# Nanobody design against a phytoplasma phage-associated protein

The target was Phage-Associated Protein from Strawberry lethal yellows phytoplasma.

Target sequence (possibly a single domain): MQPNKIDILDVATYLVKHQNKDDFTRMKIQKLVFLTYCKYLLKYNIPMFENDFEAWEEGPISLPLNLEQIKYPTKFDKTITFSQKYDENKFTKEHIQIMNSILKKHGSKPLRQLYDFIHKENGPYQISYKKKDVSQNSILDSIIKQCYLSKKHLI

Starting nanobody, numbered sequentially along the chain: QVQLQESGGGLVQAGGSLRLSCTTSGFTSIIRIFSWFRQAPGEEREFVGAIDLKLGKTDYADSVKGRFTISRDNAKNTFYLQMNSLKTEDTAVYYCAKYGPSYPENPFSDTWYWGQGTQVTVSS

All structures and binding outcomes here were predicted by computation, and none came from an experiment.

## 1. Position 32

With threonine in place of the binder's Arg32, in CDR1, predicted affinity fell. Threonine still lay against target Trp56, but a short, neutral side chain could not keep arginine's salt bridge to target Glu54. New packing elsewhere, including binder Ile33 against target Asn66, apparently did not compensate.

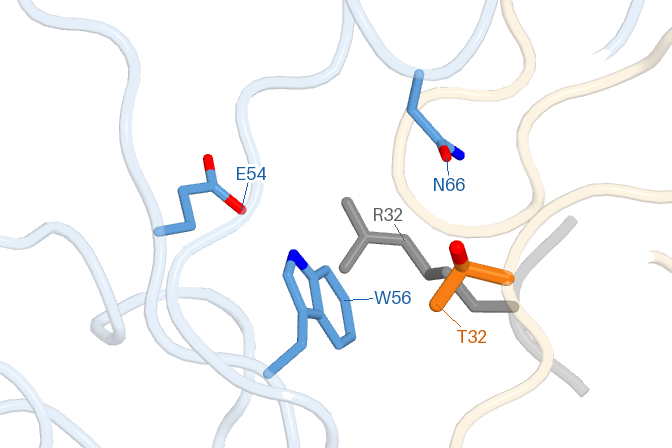
Threonine (orange) in place of binder Arg32 (gray), with target Glu54, Trp56 and Asn66 (blue). Throughout, dashed lines are the polar contacts of just the one model drawn; the description keeps to bonds found in a majority of the models.

## 2. Position 52

Tyrosine in place of Asp52, in CDR2, left the prediction about level, and the starting design remained the parent sequence. The tyrosine kept the contact with target Leu63, reached target Trp56 and hydrogen-bonded to target Glu54. Binder Arg32 meanwhile lost its salt bridge to that glutamate, so gain and loss may have cancelled.

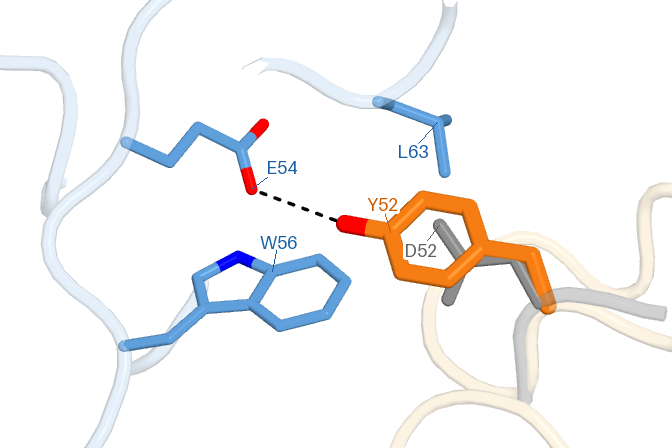
Tyrosine in place of binder Asp52, with target Glu54, Trp56 and Leu63.

## 3. Positions 52 and 108

A candidate with leucine in place of both Asp52 in CDR2 and Phe108 in CDR3 came out ahead in the prediction and became the parent sequence. Binder Leu52 touched target Leu67 as well as Leu63, while Leu108 added target Leu111 to phenylalanine's contacts with Arg112 and Tyr115. Binder Arg32 switched its salt bridge from target Glu54 to Glu57. Both leucines plausibly suited these nonpolar patches on the target's helices, but neither was tested alone.

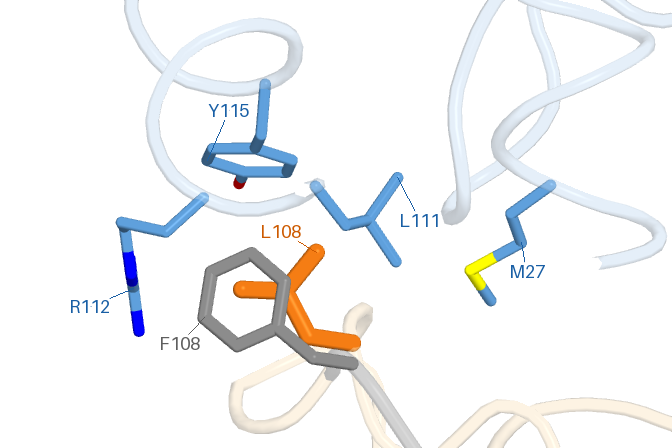
Leucine in place of binder Phe108, with target Met27, Leu111, Arg112 and Tyr115.

## 4. Positions 32 and 52

Tyrosine in place of the binder's Arg32, together with aspartate in place of Leu52, ranked worse than the parent sequence. Tyrosine stayed against target Trp56 without the salt bridge to Glu57, and aspartate touched target Leu63 but no longer Leu67. The lost charge pair, the reduced nonpolar packing or both could have been responsible.

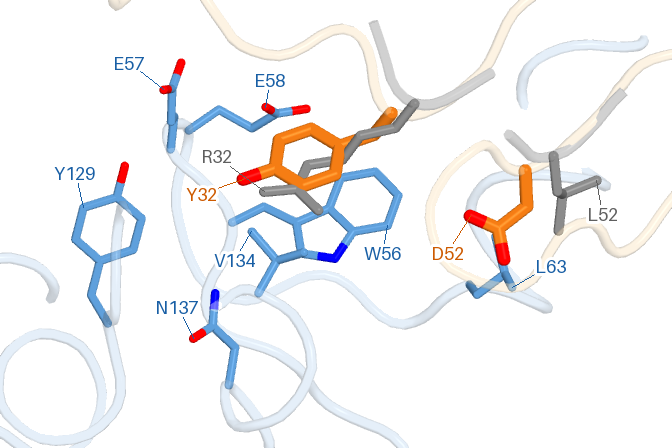
Tyrosine in place of binder Arg32 and aspartate in place of Leu52, with target residues including Trp56, Glu57 and Leu63.

## 5. Positions 54 and 108

Predicted affinity fell with histidine in place of Lys54 in CDR2 and arginine in place of Leu108 in CDR3. Lysine had formed a salt bridge with target Glu54 and a hydrogen bond to the backbone of target Ser135, whereas histidine only rested against target Trp56. The new arginine paired with target Asp116, but it lost target Leu111 and brought its positive charge close to target Arg112. Either change could have accounted for the decline.

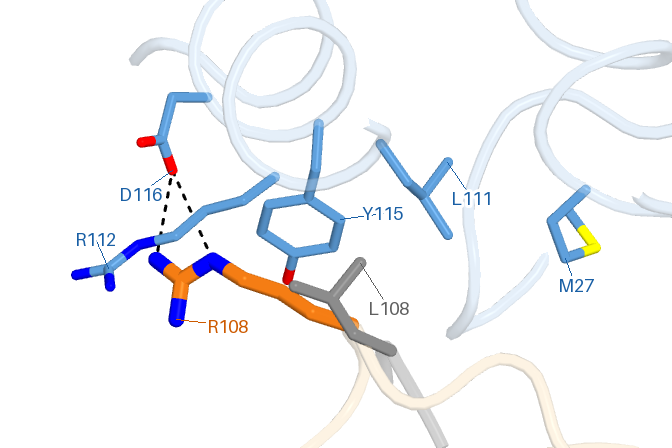
Arginine in place of binder Leu108, with target residues including Leu111, Arg112 and Asp116.

## 6. Position 30

The candidate with serine in place of Ile30, in CDR1, was expected to be a weaker binder. Both side chains only grazed target Glu57, and binder Lys54 gained a hydrogen bond to the backbone of target Val134. The contacts did not explain this result.

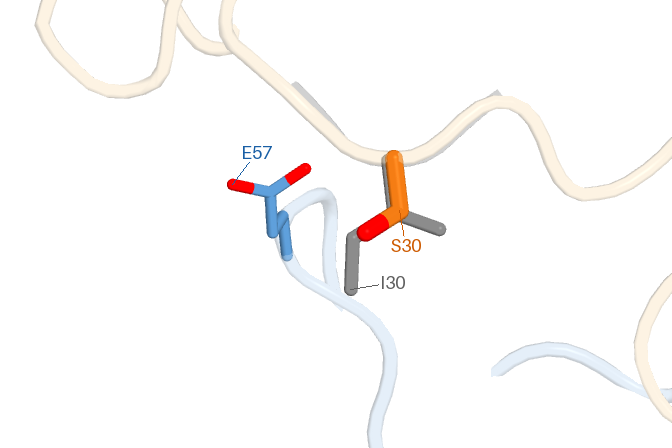
Serine in place of binder Ile30, with target Glu57.

## 7. Positions 54 and 101

Threonine in place of Lys54 in CDR2 and asparagine in place of Pro101 in CDR3 came out behind in the prediction. Threonine gave up lysine's links to target Glu54 and Ser135 and scarcely reached target Leu63. Asparagine lay against target Glu58 as proline had. The contacts pointed to the missing lysine, although the paired changes left the cause uncertain.

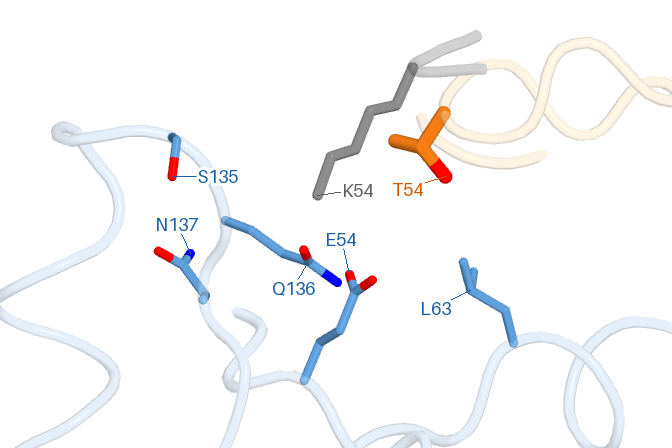
Threonine in place of binder Lys54, with target residues including Glu54, Leu63 and Ser135.

## 8. Positions 100 and 107

With alanine in place of Gly100 and leucine in place of Pro107, both in CDR3, the candidate ranked worse. Alanine lost glycine's faint contact with target Arg26, while leucine kept target Tyr115 and added Glu57. Elsewhere, binder Asp59 came near the like charge of target Glu68, and binder Trp114 left target Pro73. Glycine and proline strongly influence backbone shape, so replacing them may have disturbed the loop.

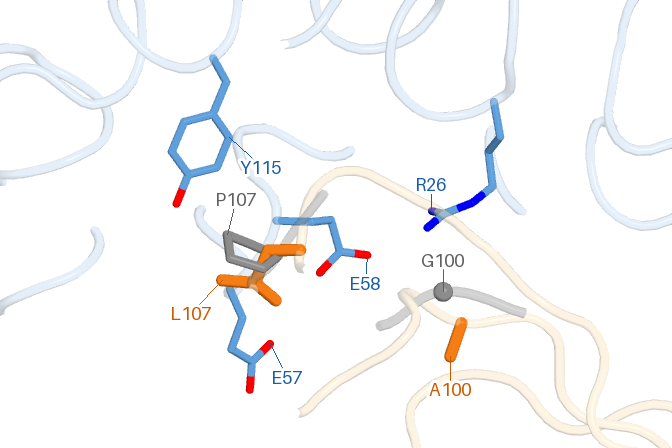
Leucine in place of binder Pro107 and alanine in place of Gly100, with target Arg26, Glu57, Glu58 and Tyr115.

## 9. Positions 32 and 107

Combining tyrosine in place of the binder's Arg32 with glycine in place of Pro107 lowered predicted affinity. Tyrosine met target Trp56 and Val134 but could not form the salt bridge to Glu57. Glycine, lacking proline's ring, had only glancing contact with target Tyr115 and Met27, and may also have loosened the loop. The two effects could not be separated.

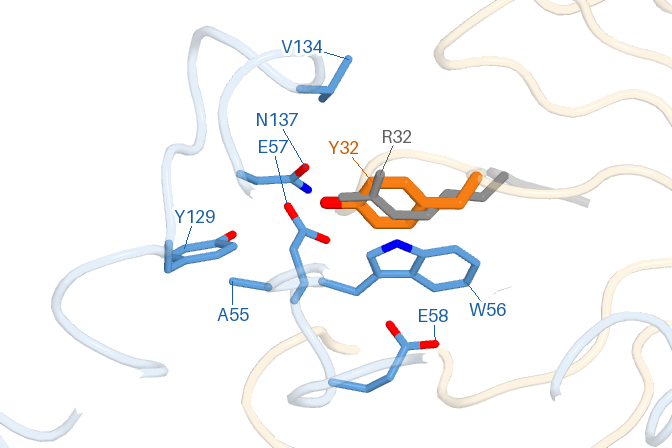
Tyrosine in place of binder Arg32, with target residues including Trp56, Glu57 and Val134.

## 10. Positions 33 and 112

Tyrosine in place of Ile33 in CDR1 and aspartate in place of Trp112 in CDR3 ranked about even with the parent sequence, which was retained. Position 33 moved from target Trp56 to Asn66 and Ile70. Aspartate exchanged tryptophan's contacts with target Ile70 and Pro73 for a salt bridge to target Arg26, and binder Arg32 switched from target Glu57 to Glu58. From this candidate alone, the changes could have been either neutral or offsetting.

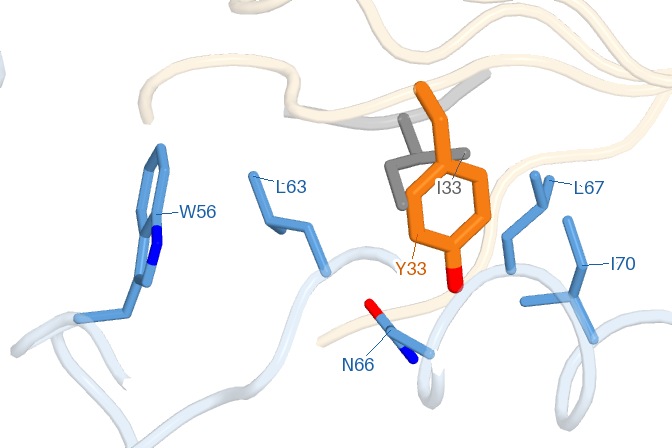
Tyrosine in place of binder Ile33, with target residues including Trp56, Asn66 and Ile70.

## 11. Position 101

Lysine in place of the binder's Pro101 came out behind in the prediction. Proline had rested against target Glu58, but lysine found no lasting partner despite its complementary charge. Binder Arg32 also lost its salt bridge to target Glu57, and binder Asp59 approached target Glu68. Placing a positive side chain near a glutamate was evidently not enough to make a salt bridge.

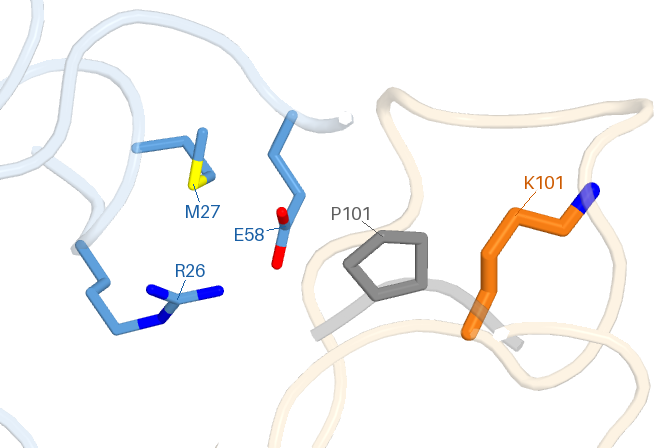
Lysine in place of binder Pro101, with target Arg26, Met27 and Glu58.

## 12. Positions 32 and 54

A nanobody with phenylalanine in place of Arg32 and serine in place of Lys54 was expected to be a weaker binder. Phenylalanine lay across target Trp56, Ile61, Leu63 and Asn66, and serine touched Trp56. The salt bridges to target Glu57 and Glu54 were gone, however, as was the contact of binder Pro107 with target Tyr115. Broader packing seemed a poor substitute for positive charge beside this acidic stretch.

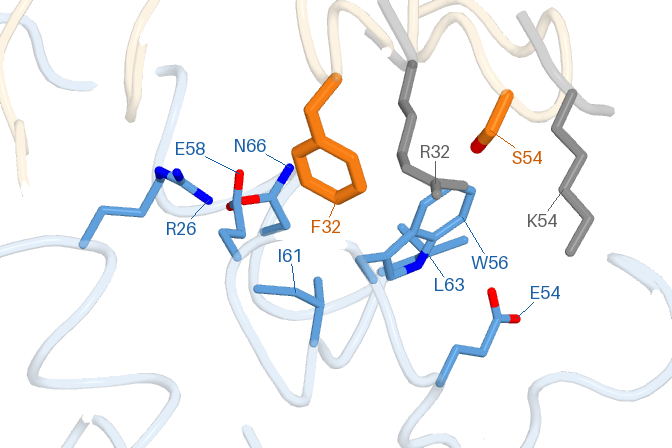
Phenylalanine in place of binder Arg32 and serine in place of Lys54, with target residues including Glu54, Trp56, Ile61 and Leu63.

## 13. Positions 32 and 107

Methionine in place of both Arg32 and Pro107 in the binder ranked worse. Met32 touched target Trp56 and Val134 with no salt bridge, and Met107 left target Tyr115 for Glu57. Binder framework residues Phe37 and Trp114 also parted from target Pro73. Methionine is long and flexible but neutral, so the result fitted a preference for charge at position 32 without isolating it.

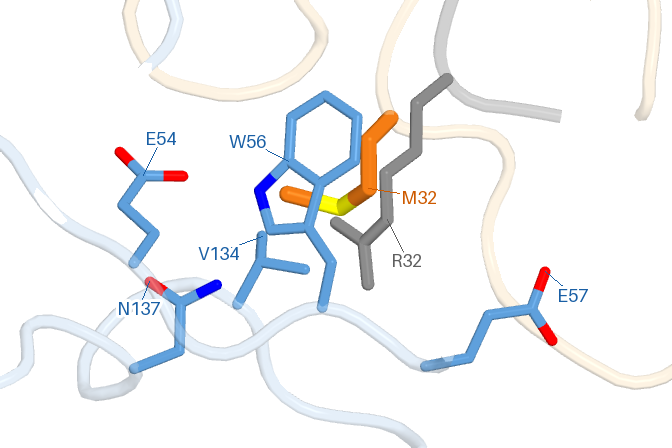
Methionine in place of binder Arg32, with target residues including Trp56, Glu57 and Val134.

## 14. Positions 30 and 101

With serine in place of the binder's Ile30 and phenylalanine in place of Pro101, predicted affinity was essentially unchanged, and neither change was kept. Serine made no stable contact, while phenylalanine retained target Glu58 and added Met27. Binder Arg32 moved its salt bridge to target Glu58, and binder Phe37 and Trp112 lost their packing against target Pro73. Because Ser30 alone had ranked worse, the phenylalanine may have made up the difference.

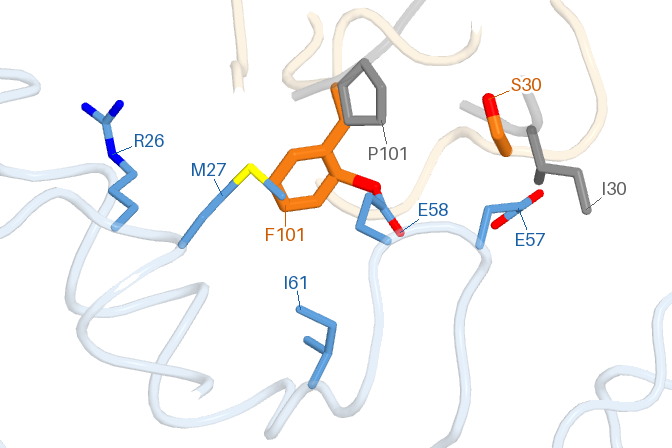
Phenylalanine in place of binder Pro101 and serine in place of Ile30, with target residues including Met27, Glu57 and Glu58.

## 15. Position 112

With aspartate in place of the binder's Trp112, predicted affinity rose sharply, and the change was kept. Tryptophan had lain against target Ile70 and Pro73 and hydrogen-bonded to the proline's backbone. Aspartate instead formed a salt bridge with target Arg26, and the nanobody shifted on the target. Binder Ile33 gained target Asn66 and Leu67, binder Arg32 gained target Leu63 but lost its bridge to Glu57, and the framework drew away from target Pro73.

The new charge pair and the repositioning probably both helped. Candidate 10 had the same bridge and differed only by tyrosine at binder position 33, suggesting that the larger ring had cancelled the benefit.

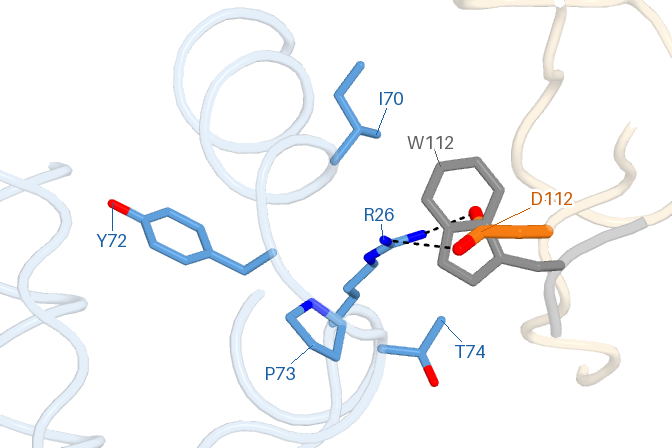
Aspartate in place of binder Trp112, with target residues including Arg26, Ile70 and Pro73.

## Final design and what the predictions favored

Candidate 15 was the best overall and ranked far better than the start, with a confidently modelled interface. It carried leucine in place of Asp52, leucine in place of Phe108 and aspartate in place of Trp112.

Final sequence: QVQLQESGGGLVQAGGSLRLSCTTSGFTSIIRIFSWFRQAPGEEREFVGAILLKLGKTDYADSVKGRFTISRDNAKNTFYLQMNSLKTEDTAVYYCAKYGPSYPENPLSDTDYWGQGTQVTVSS

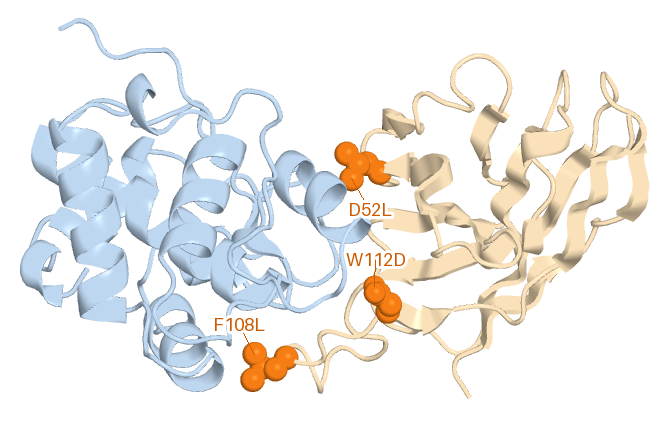
The final complex, with the target in pale blue, the binder in pale orange and the side chains that differ from the start as orange spheres.

The predictions favored long, positive side chains at binder positions 32 and 54, which in the final model paired with target Glu58 and Glu54, respectively. They also favored aspartate at 112, opposite target Arg26. Binder Asp59 supplied another salt bridge, to target Lys71.

Along the target's helices, the favored design used branched nonpolar side chains: Ile33 against target Asn66, Leu67 and Ile70, Leu52 against target Leu63 and Leu67, and Leu108 against target Leu111, Arg112 and Tyr115. Tyr99, Pro101 and Pro107 of CDR3 added further packing.

The predictions argued against tyrosine at binder position 33 alongside Asp112, lysine at 101, and serine at 30 on its own. Arginine at 108 and replacements of Lys54, Gly100 or Pro107 also came out behind, though only in paired changes. Most consistently, they disfavored giving up the binder's positive charges beside the target's glutamates, even in exchange for more packing.